The starting design is a 66-residue minibinder that lays two helices and both of its terminal loops against a gamma-glutamylcyclotransferase family protein from Acidobacteriota. All structures and binding effects described here are computed, and none of the binders has been made or tested.

Target sequence: MNKHLVFLYGTLRRGGARAMSMRFPNSKFIADAKVSGSLYDLGAYPGLLLSELNSLVIGEVYEVDDEILNKLDDMEASSDYWRKQVEISLDTHRRTCWVYEPNPEFYSHRTLITSGDWIEYSKTKTDWPGDTWPDETQS

Starting binder sequence: NFVMEGMTEEEKAEYRRLKRLYKAHMRRLKRLKASPDASSEEVEAELKAVFKVNVLILELAGISPT

This is the structural model for those sequences.
Amino acid sequence: MNKHLVFLYGTLRRGGARAMSMRFPNSKFIADAKVSGSLYDLGAYPGLLLSELNSLVIGEVYEVDDEILNKLDDMEASSDYWRKQVEISLDTHRRTCWVYEPNPEFYSHRTLITSGDWIEYSKTKTDWPGDTWPDETQS
Amino acid sequence: NFVMEGMTEEEKAEYRRLKRLYKAHMRRLKRLKASPDASSEEVEAELKAVFKVNVLILELAGISPT
């Protein structure tokens, strides 16, 4: 059974509606962390764009086994998010972590979350796509 | 597929329909972005359609990305 580190920056964070501990009680929270990149408001959830620029994205590192990682892959792929490797500084050591980035086509004309913090940002957002369900009649 | 576990056959059919709709909207979005005549409003409207479909998928499956 292999162990993996996963960096999560959005709805799966503690305090979010879909926190990791609720869906995957056997996952282990390791630490708060940050990655270099930009965080975008995609409506119901954020998107991360990794970069070496000066912006930081706030998240959490979890330890998961192969079974949970496979389930995360399925969940993330349902919204067109795909796994990438990133190096994260933890306790003065660099660790290889998995992170999920959305389809790059999603970033056109999206709001940048300048704080890099989805949990705090989402507490005050009131706009699109809000709480309403999309109209299914679009073709 | 972990996402479809626990779905009824009706829910699975709806999931597959929504995934097809997602792909259609994504093709349209890519075409608009490649067009020199497309406005930012047109691109944003199509991107909203993509996200609307994704929200339906997530609510059907009871999931959310990262």
């Amino acid at each position: 059974m292999n162990k993996h580190l996963v960096f999560l920056y959005g709805t799966l964070r503690r305090g979010g509606a879909r926190a990791m501990s609720m869906r995957f009680p056997n996952s282990k929270f390791i630490a708060d962390a940050k990655v270099s990149g930009s965080l975008y408001d995609l409506g119901a959830y954020p998107g991360l764009l990794l970069s070496e620029l000066n912006s930081l994205v706030i998240g959490e590192v979890y330890e998961v086994d192969d079974e949970i990682l496979n389930k995360l892959d399925d969940m993330e792929a349902s919204s067109d998010y795909w796994r990438k490797q990133v190096e994260i500084s933890l306790d003065t050591h660099r660790r290889t972590c998995w992170v999920y980035e959305p389809n790059p086509e999603f970033y056109s004309h999206r709001t940048l979350i300048t704080s890099g913090d989805w949990i705090e940002y989402s507490k005050t957002k009131t706009d699109w796509p809000g709480d309403t369900w999309p109209d299914e009649t679009q073709s | 597929n972990f996402v479809m576990e626990g779905m009824t056959e009706e829910e699975k059919a709806e999931y597959r329909r929504l995934k097809r709709l997602y792909k259609a909207h994504m093709r349209r979005l890519k075409r608009l972005k490649a067009s020199p005549d497309a406005s930012s409003e047109e691109v944003e409207a199509e991107l909203k359609a993509v996200f609307k479909v994704n929200v339906l998928i997530l609510e059907l499956a009871g999931i959310s990305p990262t």

At the binder's N-terminus, F2 rests against target F24, K71, D74 and M75. The first helix runs past target S78, D80, E105 and F106, while the second presents L47, V50 and F51 to the region around target F106. The binder's C-terminal tail reaches target Y9 to L12, holding that loop largely through backbone hydrogen bonds. Each mutant of the binder is compared with the parent, the best design up to that point.

R28K has no appreciable predicted effect. The arginine, in the first helix, only grazes target S139, and the lysine finds no lasting partner. This peripheral position seems indifferent to the exchange, and the parent stays as it is.

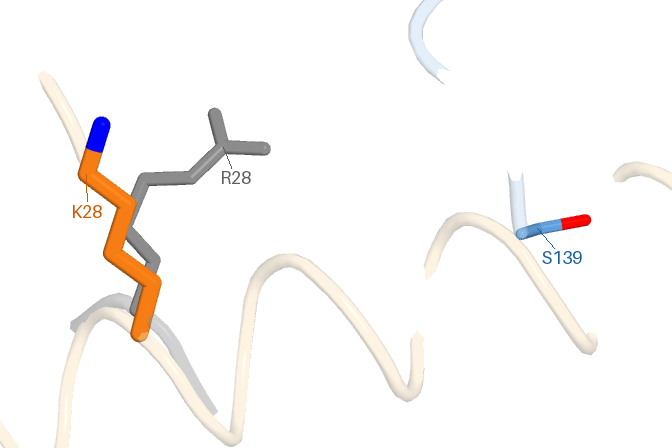
R28K beside target S139, with the old side chain in gray, the new one in orange and the target in blue. These views use one predicted model apiece and draw its polar contacts as dashes; only those that persist from model to model count as bonds in the text.

F2S ranks lower than the parent. Serine keeps the backbone hydrogen bond to target D74 and adds another to the same residue, but gives up the ring's packing against target F24, K71, D74 and M75. Binder V3 also leaves target M75. A small polar group is apparently poor compensation for that nonpolar surface.

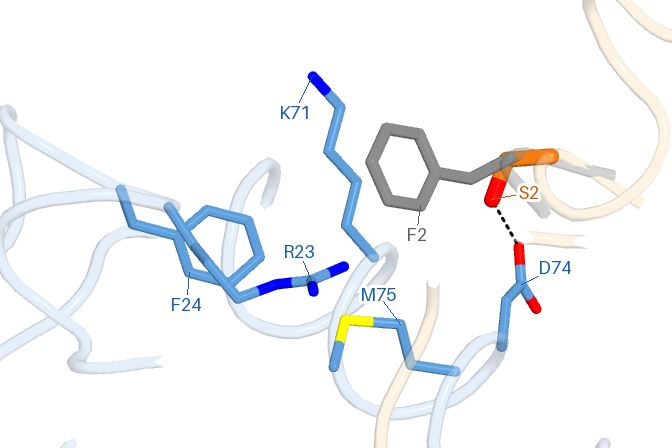
F2S with target R23, F24, K71, D74 and M75.

L58F is predicted to be advantageous, and this mutant becomes the parent. The leucine, late in the second helix, packs against target Y45, whereas the phenylalanine merely brushes target R18, so its own contacts do not explain the gain. Further back along the helix, binder K48 now meets target W133 and P134, and binder F51 meets W133. The larger residue may seat the helix better, although the tail loosens somewhat.

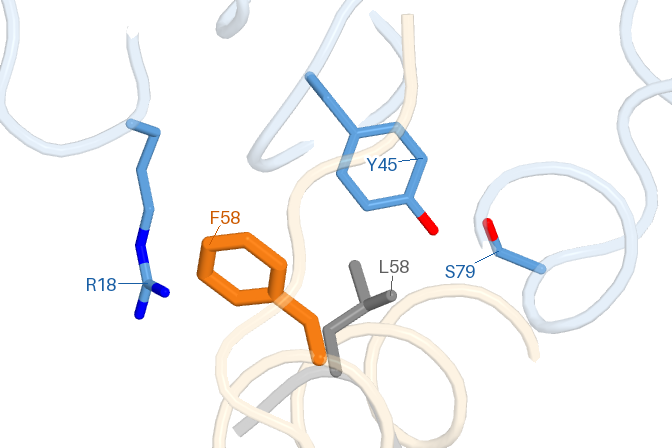
L58F with target R18, Y45 and S79.

K33R with K48P ranks far lower. At the end of the first helix, arginine preserves the salt bridge to target E105 but loses the hydrogen bond to target S108. In the second helix, proline gives up the lysine's salt bridge to target D127 and its contact with target W133. Proline also lacks the amide hydrogen a helix needs, making it the likelier cause, though the two mutations are not separated.

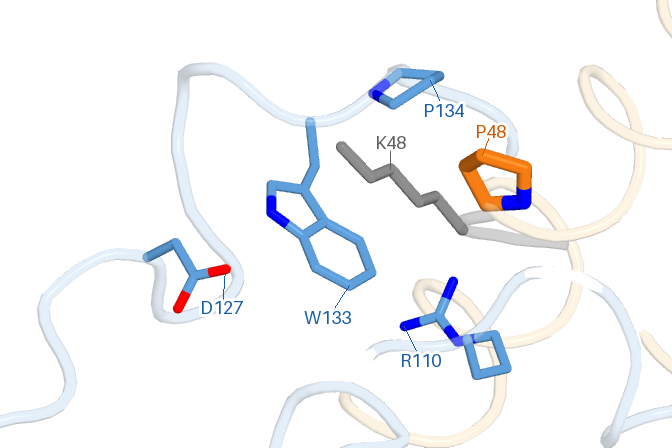
K48P with target R110, D127, W133 and P134.

For K52R, the predicted effect is negative. From the second helix, the lysine lies against target W133 and donates hydrogen bonds to the backbone of target G130, W133 and P134. Arginine holds none of these. Since the charge is unchanged, the site probably depends on shape, with a compact ammonium group fitting among carbonyls where a broad guanidinium does not.

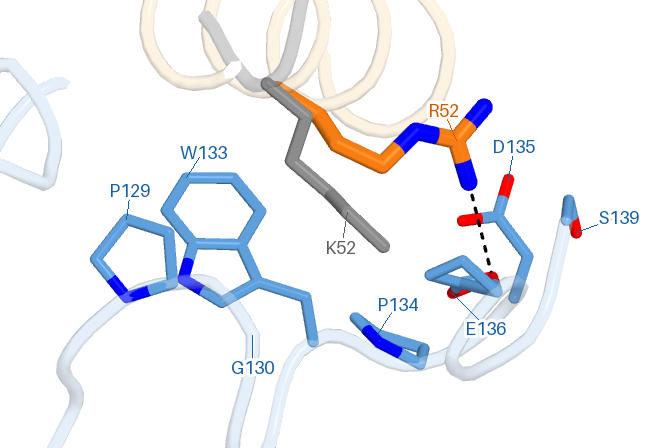
K52R beside the target loop containing G130, W133 and P134.

The combination of S40R, K48H and S64G is much less likely to bind, by the model. Arginine gains packing against target H109, but histidine, shorter than lysine and mostly neutral, loses target D127 and P134. In the tail, glycine removes the serine's hydrogen bond to target T11 and its contact with target R18. Either set of losses could account for the decline.

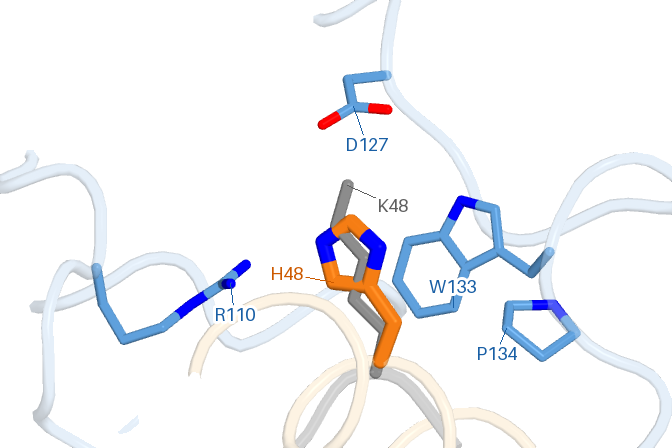
K48H with target R110, D127, W133 and P134.

R17K, V43L and L56E together are predicted to be severely damaging. Position 17 gives up only a marginal contact with target Q138. In the second helix, V43 packs against target H109 and L56 against target E136, and neither replacement keeps a stable partner. A glutamate near E136 may be repelled, but its share of the effect is unknown.

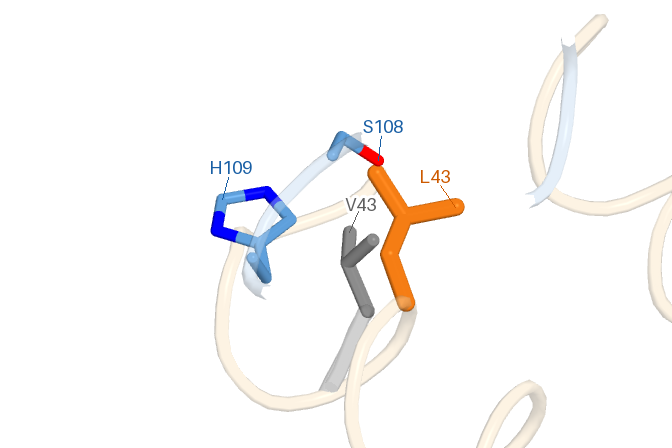
V43L with target S108 and H109.

T66V ranks lower. Replacing the terminal residue's hydroxyl with a methyl preserves its packing against target Y9 and Y81 and its backbone bonds to target G10 and E76. It also adds contact with target P46 and a backbone bond to Y9. These local changes do not explain the decline, which may instead reflect binder K48 and F51 losing their packing on target W133.

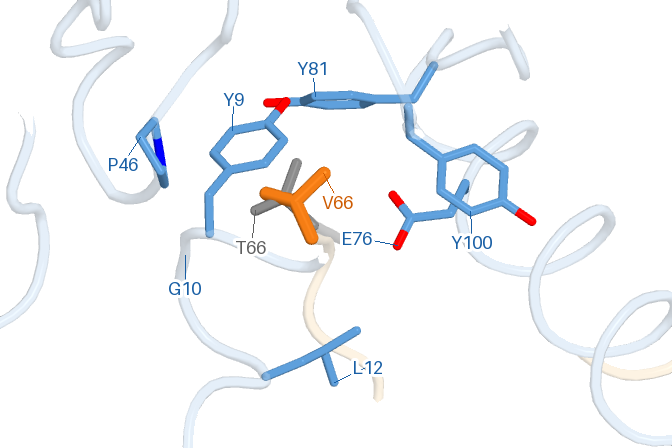
T66V among target Y9, G10, P46, E76 and Y81.

For N1D with K48R, the predicted effect is strongly negative. The aspartate brings a negative charge close to target D74, which the asparagine scarcely touches. The arginine retains the salt bridge to target D127 and the packing on W133 and P134, but lies near the positive target R110. Repulsion at either site is plausible, so arginine cannot be blamed alone.

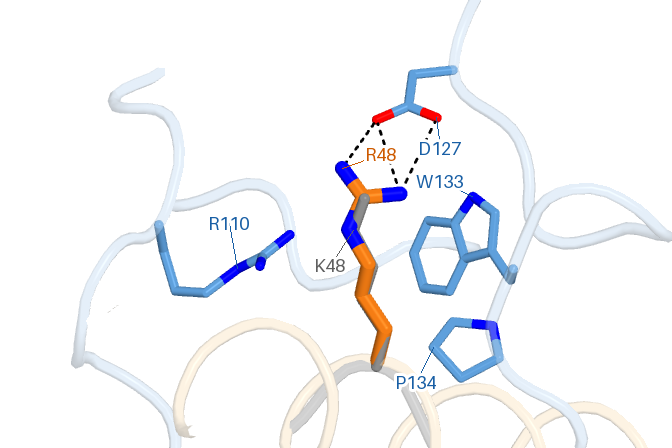
K48R with target R110, D127, W133 and P134.

K48E ranks far below the parent. Glutamate forms a salt bridge with target R110 but abandons target D127, W133 and P134, and binder F51 and K52 also lose part of their hold on that loop. This single mutation suggests that the lysine's pairing with D127 and its packing along the loop are worth much more than the alternative ion pair.

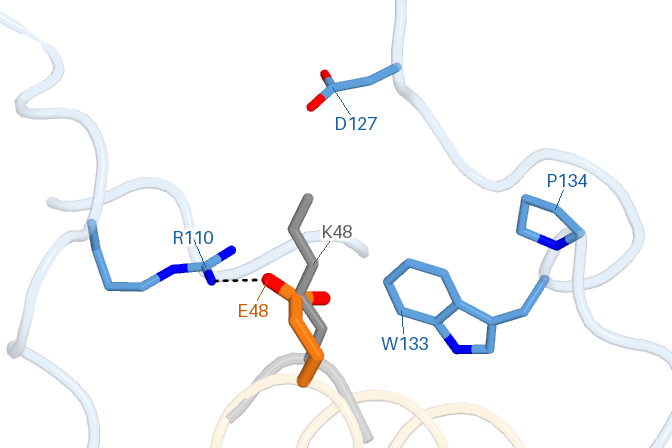
K48E with target R110, D127, W133 and P134.

S40I, V43I and E44K make a mutant that is far less likely to bind, by the model. All lie early in the second helix, facing target H109, on which I40 gains packing while I43 nearly loses it. The charge reversal at position 44 breaks a salt bridge with target R110, and binder L47 leaves target F106. The broken bridge is a reasonable suspect, though it is not tested alone.

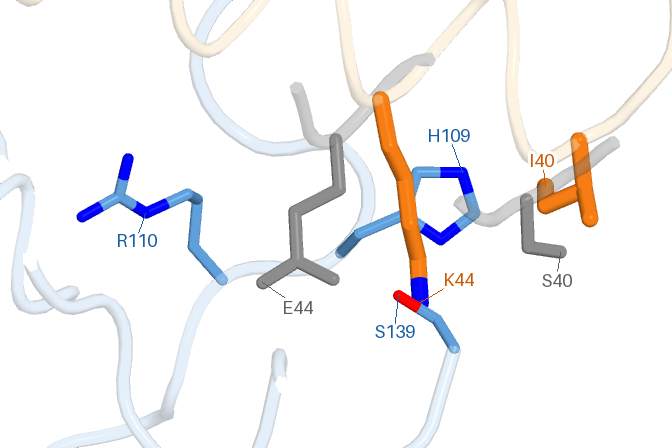
E44K and S40I with target H109, R110 and S139.

L21A with K52S is predicted to be damaging. Both mutations shorten a side chain. Alanine, in the first helix, loses the leucine's contact with target T137, and serine only skims target W133 and P134, without the lysine's hydrogen bonds. As with arginine at position 52, the loss of these bonds accompanies a decline, although L21A may contribute here.

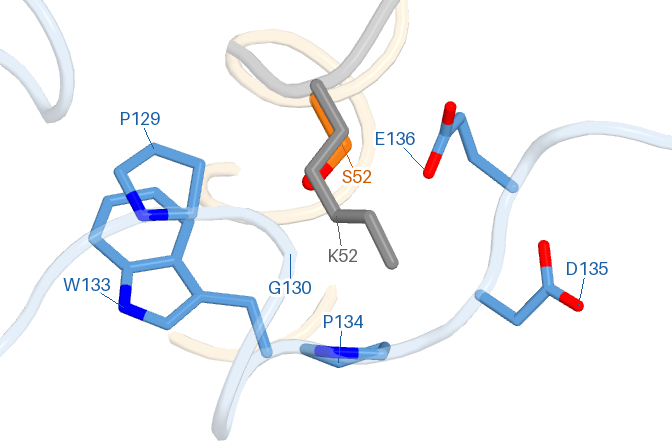
K52S beside the target loop containing G130, W133 and P134.

F2Y, E44I and L47N together rank much lower. Tyrosine keeps target K71, D74 and M75 but leaves R23 and F24. Isoleucine cannot form the salt bridge to target R110, and asparagine trades the leucine's packing on target F106, S108 and R110 for a hydrogen bond to R110. Binder V50 also leaves F106. A weakened nonpolar patch could explain much of this, and the tyrosine's own effect remains unresolved.

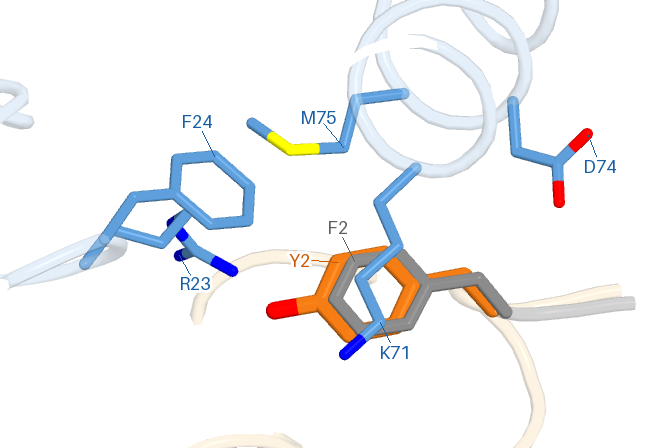
F2Y with target R23, F24, K71, D74 and M75.

With F2I, the predicted effect is strongly negative. Isoleucine packs against target N70, K71 and D74, losing the phenylalanine's reach to target R23, F24 and M75. Taken with the serine mutant, this suggests that the site calls for an aromatic ring and that hydrophobicity alone is insufficient. The contacts do not show why isoleucine fares worse than serine.

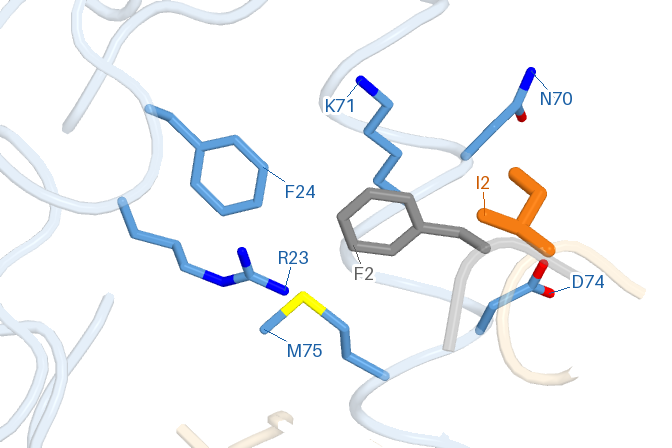
F2I with target R23, F24, N70, K71, D74 and M75.

N1Q, F2Y and T66V together rank higher, and all pass into the new parent. Glutamine packs against target D74. Tyrosine retains target F24, K71 and D74 and, while losing M75, forms a hydrogen bond with target R23. Valine again adds target P46 and the backbone bond to Y9, this time without the losses at W133. Because T66V alone ranks lower, its effect either depends on context or is outweighed by the N-terminal mutations.

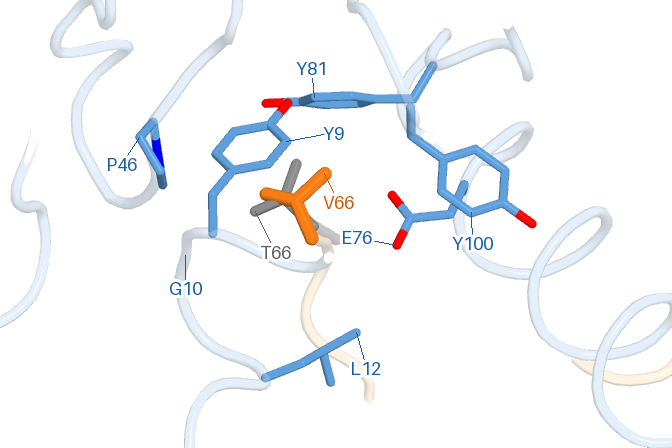
T66V among target Y9, G10, P46, E76 and Y81.

Q1N with K30L is predicted to be advantageous, and both mutations are kept. The restored asparagine makes only faint contact with target D74, while binder Y2 regains target M75. In the first helix, leucine packs against target E105 as the lysine does, without a salt bridge in either case. A helix-favoring, nonpolar residue may suit that role, but neither mutation is isolated and the contacts give no clear cause.

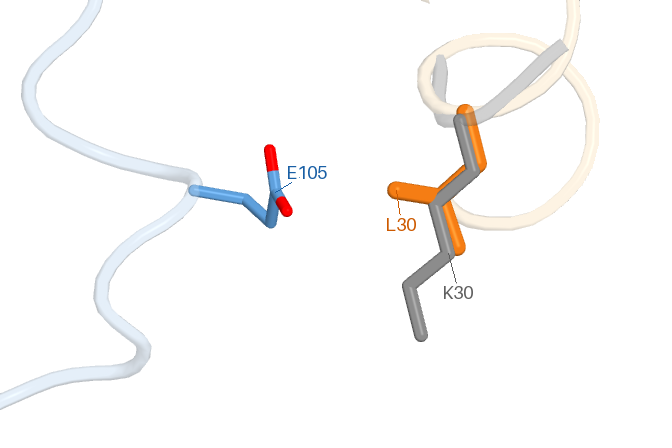
K30L beside target E105.

This last mutant is the best design overall. It carries F2Y, K30L, L58F and T66V, ranks far above the starting design and has a confidently predicted interface, in which binder F58 now packs against target Y45 and S79.

Final binder sequence: NYVMEGMTEEEKAEYRRLKRLYKAHMRRLLRLKASPDASSEEVEAELKAVFKVNVLIFELAGISPV

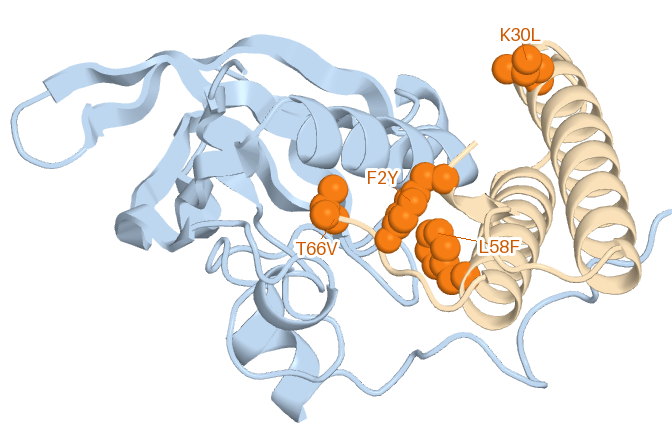
The final complex, with the target in pale blue, the binder in pale orange and the side chains that differ from the start as orange spheres.

For this target, the predictions favor an aromatic residue at binder position 2, against target F24, K71 and M75, and phenylalanine at position 58. They favor lysine at position 48, pairing with target D127, and at position 52, bonding to the backbone around target W133. With less certainty, since the evidence comes from combined mutations, they support nonpolar V43, L47 and L56, an acidic residue at position 44 facing target R110, and leucine at position 30. The best design also retains binder F51 against target F106, binder K33 paired with target E105, and a tail bonded to the target's Y9 to T11 loop, where terminal valine is favored only alongside other mutations. The changes to avoid, by the model, are losing the ring at position 2, reversing the charge at 48 and replacing the lysine at 52 even with arginine, and probably also placing acidic residues beside target D74 or E136.